User: The target is an AAA domain-containing protein from Methanomicrobiaceae, possibly just one domain of it.

Target sequence: MPSGRPQASDEKNSGLKIIFGHSGAGKTTLLRKWADRHGYSYLNIGSLVSHRTLGYSPAERSNAVQRVFLDAVESAEGDVVLCDNIELLFAPELSLDPLRLLKQAARRKVVVAAWDGSYDGSTLSYAVPGHDEYQAYSHTDVLGVILLSVNEASA

Starting binder, a 66-residue minibinder: GVKNGPARKKLEKKAQKAVNKVINDRTEFKAKKDSEAGTPPKELKKAEDKFVKARDYWQALKKKLA

Predicted structure:
């Protein structure tokens, strides 16, 4: 029997934490402070993924974005990876599943993602309604995910 | 929306070219926006406007095809 399958952890996705707050709420400052204080790897996902995928054709871009993101988290030093600026994963023309990708990345490492959005206890949203990156996730979609506002995470 | 026929087929080809441009322009804009060294404000605005124009054009074509 697999002895590690049932875990006391509520992170069925191997430790995905989402730090939510709209632009300017202090997410980047918090993640950089944690990287400095604890020695965690900090990844600027927007910078890394965009620069590393510019050379691919549009037809290849969605797959390249997925591979580059997952490889970057896996290759980062240490067991905790701080992922900032993830909005490119939400580009509608790439047809990605950003929450699934974060969960996938968090299977082998603790992933802490800065999330430009809000959580009201029922719905986790990315961006705001009307923006083309907008997504909304139900309580069921975030089962096993630790959700903290910037203020809660800073305490 | 545009119905079946040669006009729809032409519109579908336009939509594919448009989405390819959005894919490229968004990636270029994000690379400039998230540049570690920073991007001069005029250059960043130019990349943003290029992306927004491409996205709006693609969205308009999608409406015609819907």
């Amino acid at each position: 029997m697999p002895s590690g399958r049932p875990q006391a952890s509520d992170e069925k996705n191997s430790g995905l934490k989402i730090i939510f707050g709209h632009s300017g709420a202090g997410k980047t400052t918090l993640l950089r402070k944690w990287a400095d204080r604890h020695g965690y790897s900090y990844l600027n996902i927007g910078s890394l993924v965009s620069h590393r995928t510019l050379g691919y054709s549009p037809a290849e871009r969605s797959n390249a974005v997925q591979r580059v993101f997952l490889d970057a988290v896996e290759s980062a030093e240490g067991d905790v990876v701080l992922c900032d600026n993830i909005e490119l994963l939400f580009a509608p023309e790439l047809s990605l599943d950003p929450l699934r990708l974060l969960k996938q990345a968090a299977r082998r490492k603790v992933v802490v993602a800065a999330w430009d959005g809000s959580y009201d206890g029922s719905t986790l949203s990315y961006a705001v309604p009307g923006h083309d990156e907008y997504q909304a996730y139900s309580h069921t979609d975030v089962l096993g995910v630790i959700l903290l506002s910037v203020n809660e995470a800073s305490a | 929306g545009v119905k079946n026929g040669p006009a729809r087929k032409k519109l579908e080809k336009k939509a594919q070219k448009a989405v390819n441009k959005v894919i490229n322009d968004r990636t270029e804009f994000k690379a400039k926006k998230d540049s570690e060294a920073g991007t001069p404000p005029k250059e960043l605005k130019k990349a943003e406007d290029k992306f927004v124009k491409a996205r709006d054009y693609w969205q308009a074509l999608k409406k015609k095809l819907a």

What is the site like?

Expert: It is mostly helical, with hydrophobic residues such as the target's Leu54, Pro58, Leu88 and Leu94 near its acidic Glu87, Glu93, Asp132 and Glu133. The binder meets it mainly through its first helix. All structures and changes in binding here are computed, not measured. Each variant is compared with the reference, the best design so far, and its mutations are kept only if it improves on it.

User: What is your verdict on Val19 to His with Arg55 to Lys in the binder: a help, a hindrance or neither?

Expert: A large predicted hindrance. Val19 rests against the target's Glu93, and His keeps that contact, adding a backbone hydrogen bond. Lys55 forms a salt bridge with the target's Asp132, which Arg only grazes. These apparent gains don't explain the decline.

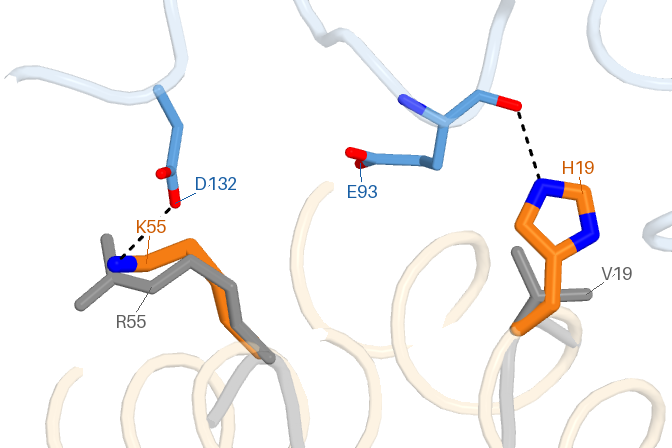
Val19 to His and Arg55 to Lys beside Glu93 and Asp132, with old side chains gray, new ones orange and target residues blue. The close-ups each come from a single predicted structure, whose polar contacts are dashed; only those that persist from model to model count as bonds in the text.

User: Is binding lost with Arg26 to Lys and Lys30 to Leu?

Expert: Yes, predicted binding declines sharply, and the binder has no reliable placement. Arg26 lies against the target's Leu88 and Ala91 and pairs with Glu93, Asp132 and Glu133. Lys keeps the charge but may not bridge those acids as arginine's broad tip does. Leu30 cannot keep the salt bridge to the target's Glu87.

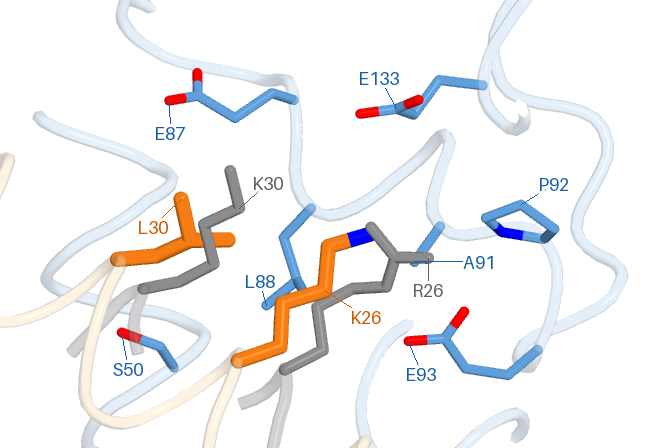
Arg26 to Lys and Lys30 to Leu near the target's Glu87, Leu88 and Glu93.

User: Would you expect Val22 to Ile, Ile23 to Phe and Arg55 to His to help engagement?

Expert: No, they should hinder it greatly, and the pose becomes uncertain. Val22 touches the target's Glu93, while Ile23 nestles among Pro58, Arg61, Glu93 and Leu94. A rigid ring may fit there poorly, though the other mutations could contribute.

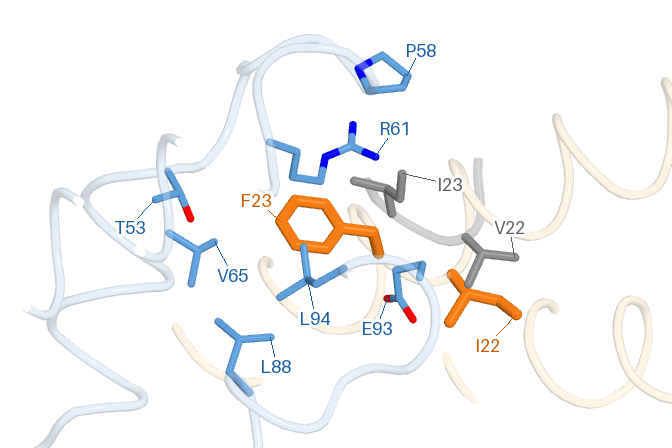
Ile23 to Phe and Val22 to Ile near the target's Pro58, Arg61 and Glu93.

User: How do you judge Ile23 to Asn with Ser35 to Ala?

Expert: A major hindrance in the prediction, with no settled pose. Ser35, in a loop, only brushes the target's His51, so the likelier cause is polar Asn replacing Ile23's hydrophobic contact with the target's Pro58 and Leu94.

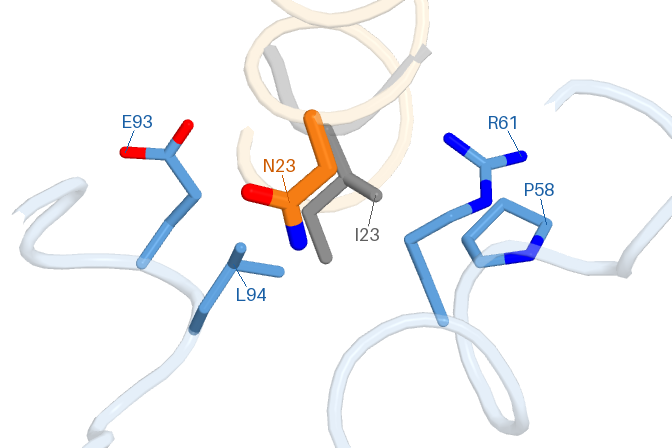
Ile23 to Asn, overlaid on the reference pose, with the target's Pro58, Arg61 and Leu94.

User: Does binding drop with Val22 to Asn and Ala31 to Met?

Expert: Yes, computed binding drops steeply, leaving the placement unclear. Ala31 sits against the target's Ser50, His51 and Leu54, with its backbone hydrogen-bonded to the first two. Met might disturb that approach, or Asn22 might suit the helix and the target's Glu93 poorly.

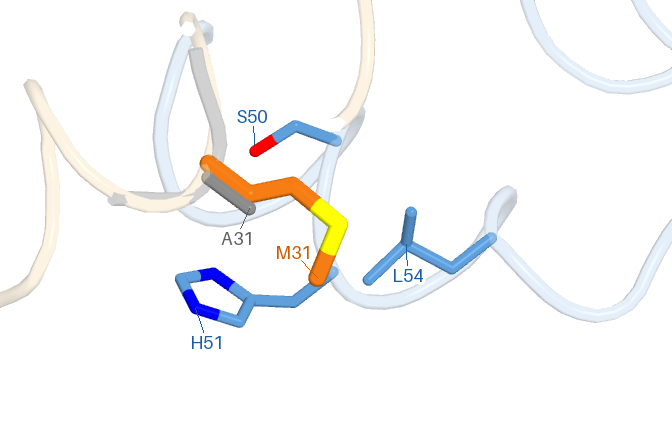
Ala31 to Met, overlaid on the reference pose, with the target's Ser50, His51 and Leu54.

User: Should Thr27 to Ala with Ala31 to Lys help?

Expert: No, they should hurt badly, and no dependable pose emerges. Thr27 touches the target's Ser50 and Leu54 and hydrogen-bonds to Arg61. Ala offers less surface and no hydroxyl, while Lys31 would bring a charge beside the target's Leu54.

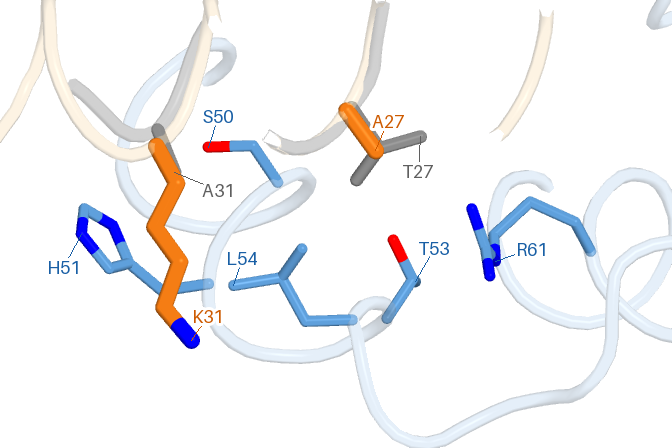
Thr27 to Ala and Ala31 to Lys, overlaid on the reference pose, with the target's Ser50, Leu54 and Arg61.

User: Your verdict on Asn20 to Met, Val22 to Ile and Arg26 to Thr?

Expert: A large predicted hindrance, with the docking unresolved. Asn20 leans on the target's Pro58, and Ile22 is a modest change. I suspect Thr26, which lacks the length and charge to pair with the target's acids.

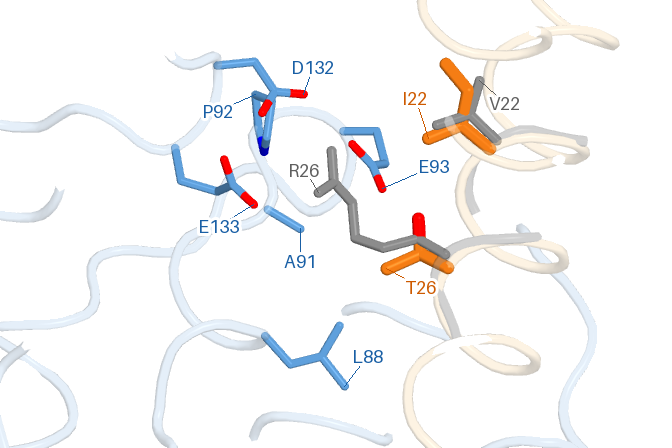
Arg26 to Thr and Val22 to Ile, overlaid on the reference pose, with the target's Glu93, Asp132 and Glu133.

User: Is binding lost with Val22 to Ile and Arg26 to Glu?

Expert: Yes, modelled binding falls heavily, without a clear pose. Glu26 would put a negative charge among the target acids that Arg pairs with, so repulsion is plausible, though Ile22's share is unknown.

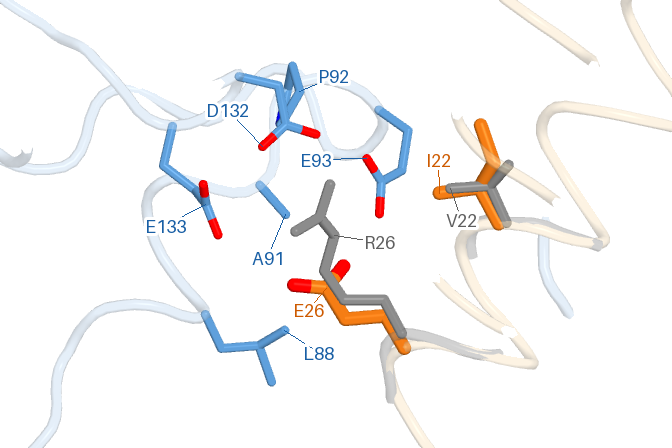
Arg26 to Glu and Val22 to Ile, overlaid on the reference pose, with the target's Glu93, Asp132 and Glu133.

User: Would you expect Ala31 to Tyr, Asp34 to Leu and Trp58 to Asn to help?

Expert: No, they should hinder engagement severely, and the placement is unreliable. Ala31's close fit, Asp34's contacts with the target's Gly46 and Ser47, and the second helix's Trp58 contact with the target's Glu93 are all at stake, so the cause is unclear.

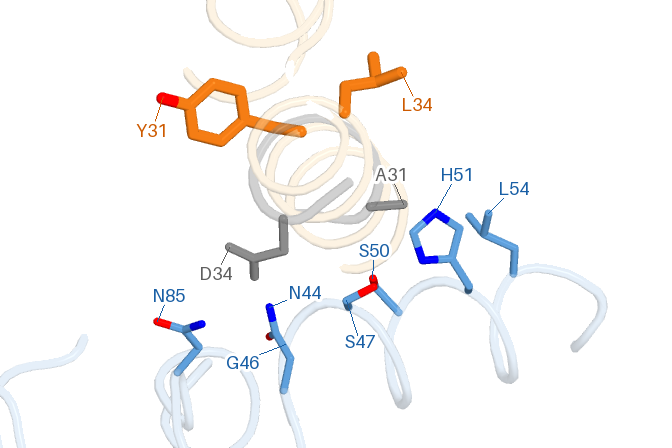
Ala31 to Tyr and Asp34 to Leu, overlaid on the reference pose, with the target's Gly46, Ser47 and His51.

User: Are Val22 to Arg, Ile23 to Lys and Glu28 to Phe a help or a hindrance?

Expert: A large predicted hindrance, with no trustworthy pose. Lys23 would replace a hydrophobic contact with a positive charge beside the target's Arg61. That may outweigh anything Arg22 offers the target's Glu93, or Phe28 its Leu54.

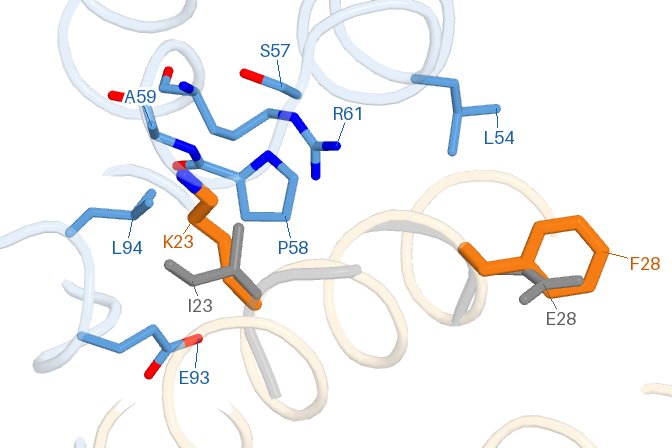
Ile23 to Lys and Glu28 to Phe, overlaid on the reference pose, with the target's Leu54, Pro58 and Arg61.

User: Does binding suffer with Arg26 to Ser, Thr27 to Asn and Lys30 to Arg?

Expert: Yes, predicted binding suffers greatly, and the pose is doubtful. Arg30 keeps its charge, but Ser26 cannot form Arg26's salt bridges, and Asn27 may fit the target's Leu54 less well than Thr.

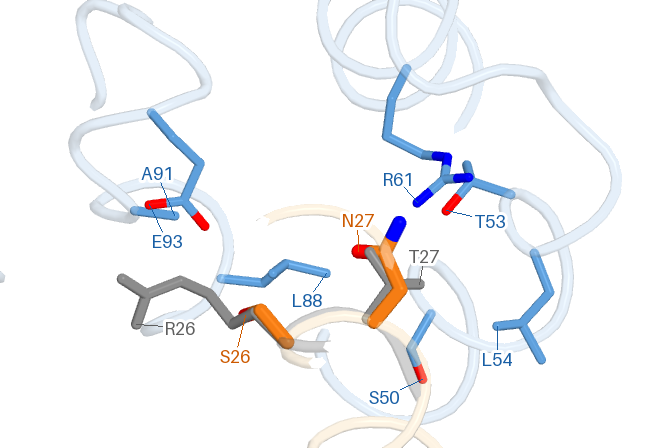
Arg26 to Ser and Thr27 to Asn, overlaid on the reference pose, with the target's Leu54, Arg61 and Glu93.

User: Should Val19 to Leu with Glu28 to Ile improve engagement?

Expert: No, they should weaken it considerably, leaving the placement uncertain. Val19 touches the target's Glu93 and Glu28 its Leu54. Both replacements look able to keep such contacts, so the reason is unclear.

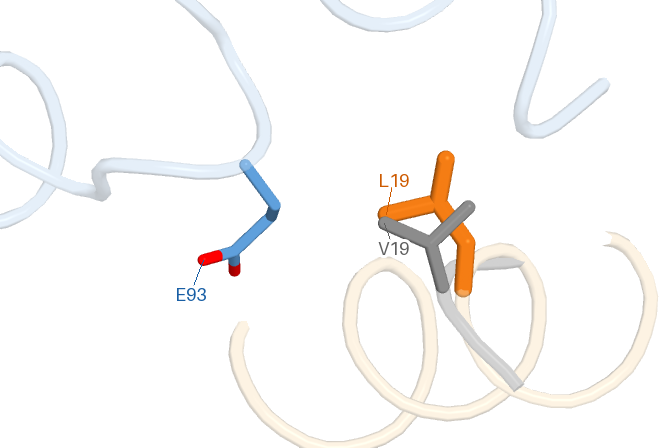
Val19 to Leu beside the target's Glu93.

User: What is your verdict on Thr27 to Trp with Ala31 to Phe?

Expert: Neither help nor hindrance in the prediction, so the reference stays. Trp27 extends to the target's Val65, Leu88 and Leu94, hydrogen-bonding to Thr53 and the Ser50 backbone. Phe31 keeps Ala's neighbors. However, hydrogen bonds from binder residues 23, 27, 31 and 34 disappear, perhaps cancelling the gain. Bulk alone therefore seems not to explain the earlier losses involving position 31.

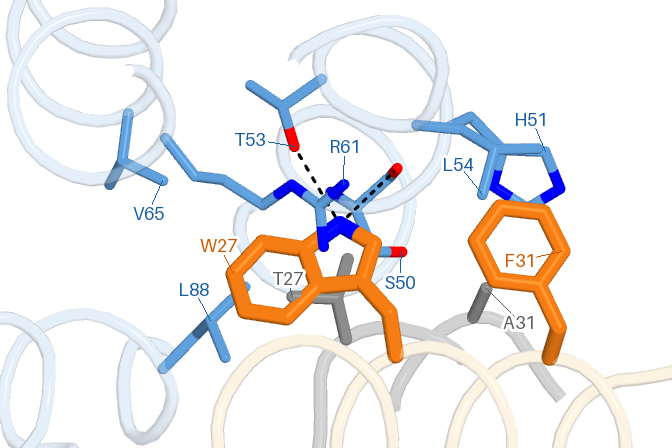
Thr27 to Trp and Ala31 to Phe with the target's Ser50, Thr53, Leu54 and Leu88.

User: Is binding lost with Arg26 to Trp and Glu28 to Asp?

Expert: Yes, computed binding declines steeply, with no stable placement. Trp26 has bulk but no charge for the target's acids, and the shorter Asp28 may miss the target's Leu54.

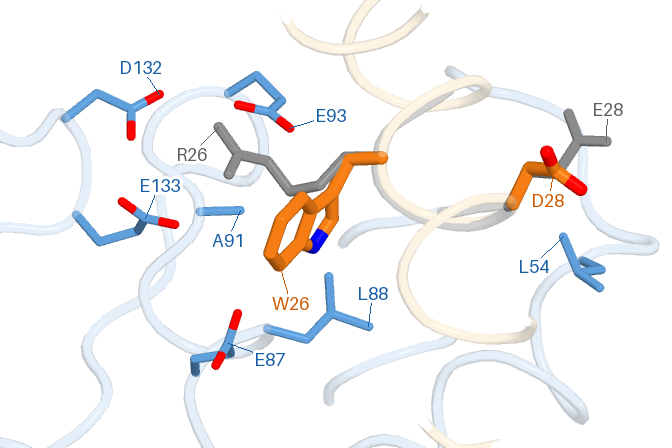
Arg26 to Trp and Glu28 to Asp, overlaid on the reference pose, with the target's Leu54, Glu93 and Asp132.

User: Would you expect Lys30 to Tyr with Gln59 to Asn to help?

Expert: Yes, they should help, and this variant becomes the reference. Tyr30 trades the salt bridge for packing against the target's Glu87 and Leu88 and a hydrogen bond to Glu133. Asn59 loses Gln's faint contact with the target's Asp132, so the ring is the likelier contributor. The binder's Ala31 loosens slightly, while its Asp34 switches a backbone hydrogen bond from the target's Ser47 to Asn44 and sits near the like-charged Glu87.

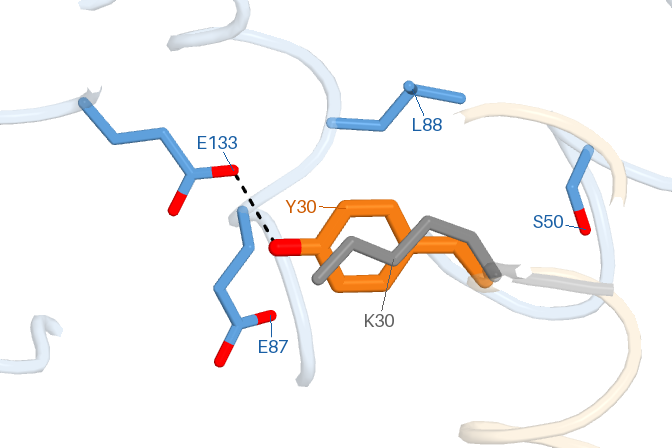
Lys30 to Tyr with the target's Glu87, Leu88 and Glu133.

User: How do you judge Asp25 to Phe, Asp34 to Phe and Lys64 to Leu?

Expert: A predicted help, and all three join the reference. Phe34 keeps Asp's contacts with the target's Asn44, Gly46, Ser47 and Asn85, and lies against Glu87, probably relieving repulsion. Hydrogen bonds from the binder's Tyr30 and Ala31 are lost. Positions 25 and 64 make no lasting target contact, though indirect effects remain possible.

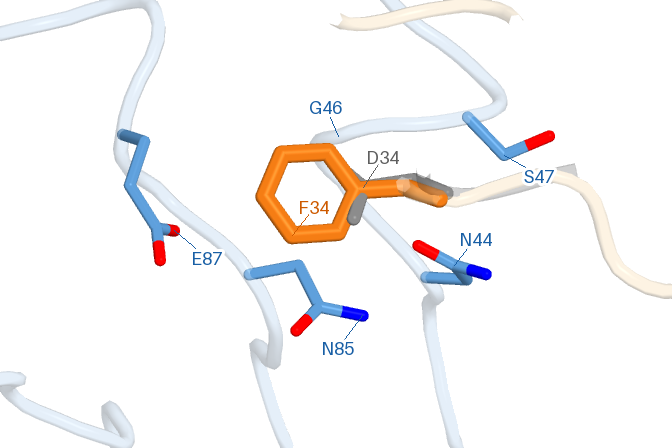
Asp34 to Phe with the target's Asn44, Asn85 and Glu87.

User: Does binding fall with Asn20 to Tyr and Thr27 to Asp?

Expert: Yes, predicted binding falls sharply, and the pose is unreliable. Asp27 could attract the target's Arg61, but burying its charge beside Leu54 may cost more. Tyr20 also alters the contact with the target's Pro58.

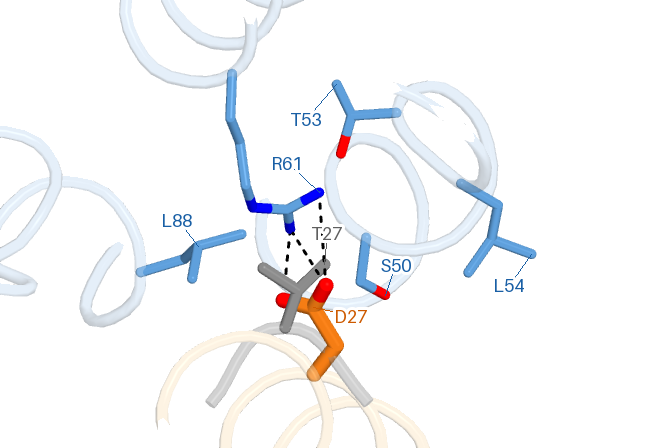
Thr27 to Asp with the target's Ser50, Leu54 and Arg61.

User: Should Arg26 to Leu, Glu28 to Met and Phe34 to Ile help?

Expert: No, they should hinder engagement greatly, with the docking unresolved. Leu26 cannot keep the salt bridge to the target's Glu93, and Ile34 lacks the flat ring that meets its Asn85 and Glu87. Met28's part cannot be separated out.

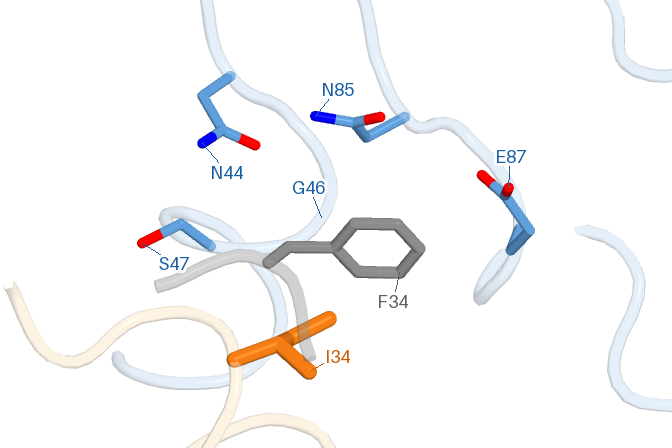
Phe34 to Ile, overlaid on the reference pose, with the target's Asn44, Asn85 and Glu87.

User: Your verdict on Gly5 to Ser, Tyr57 to Lys and Ala60 to Lys?

Expert: Predicted binding is about unchanged, so they are not kept. None of these loop and second-helix positions steadily touches the target, before or after.

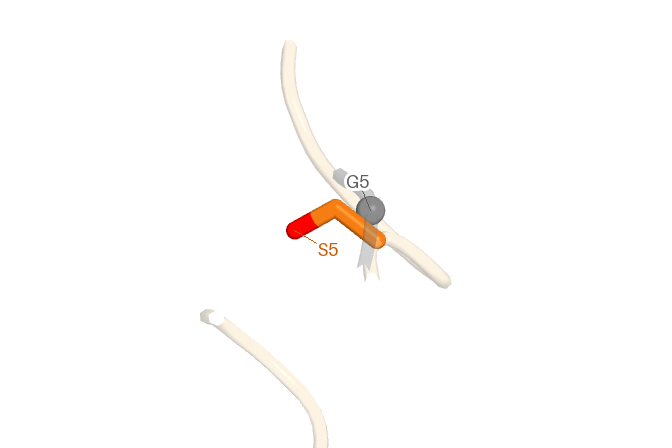
Gly5 to Ser, with no target residue close enough to draw.

User: Which design is best overall?

Expert: The one carrying Asp25 to Phe, Lys30 to Tyr, Asp34 to Phe, Gln59 to Asn and Lys64 to Leu. It is predicted to bind far better than the start, with a confidently modelled interface. In that model, the binder's Glu36 also meets the target's Arg32 and Asn44, and the binder's Arg55 and Asn59 engage the target's Asp132.

Final sequence: GVKNGPARKKLEKKAQKAVNKVINFRTEFYAKKFSEAGTPPKELKKAEDKFVKARDYWNALKKLLA

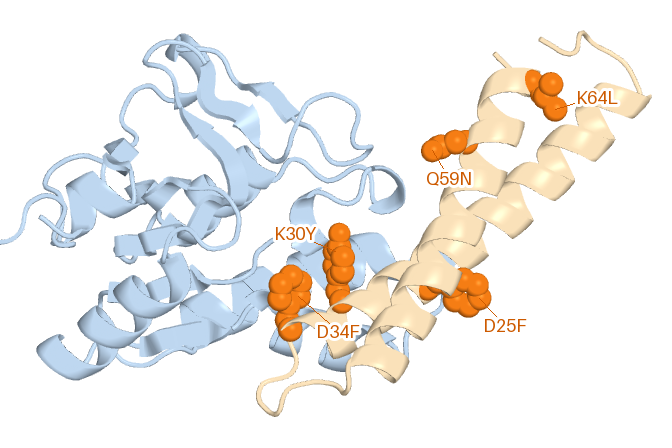
The final complex, with the target pale blue, the binder pale orange and side chains that differ from the start as orange spheres.

User: So what does this target want from a binder?

Expert: The predictions favor an interface carried by the first helix, although mutations always come in groups, so each preference is an inference. They favor Ile23 against the target's Pro58 and Leu94, and Arg26 reaching over its Leu88 to Glu93. Aromatic rings suit binder positions 30 and 34, around the target's Glu87. Thr27 and Ala31 suit the target's Ser50 to Leu54 stretch, with Trp and Phe tolerated there as a pair.

They argue against replacing Arg26, even with Lys, against Phe, Asn or Lys at 23, and against charges at 27 or 31 or an acid at 34. Changes to the binder's Val19, Asn20, Val22 and Glu28 appear only in variants predicted to bind much worse, so those residues are safest left alone.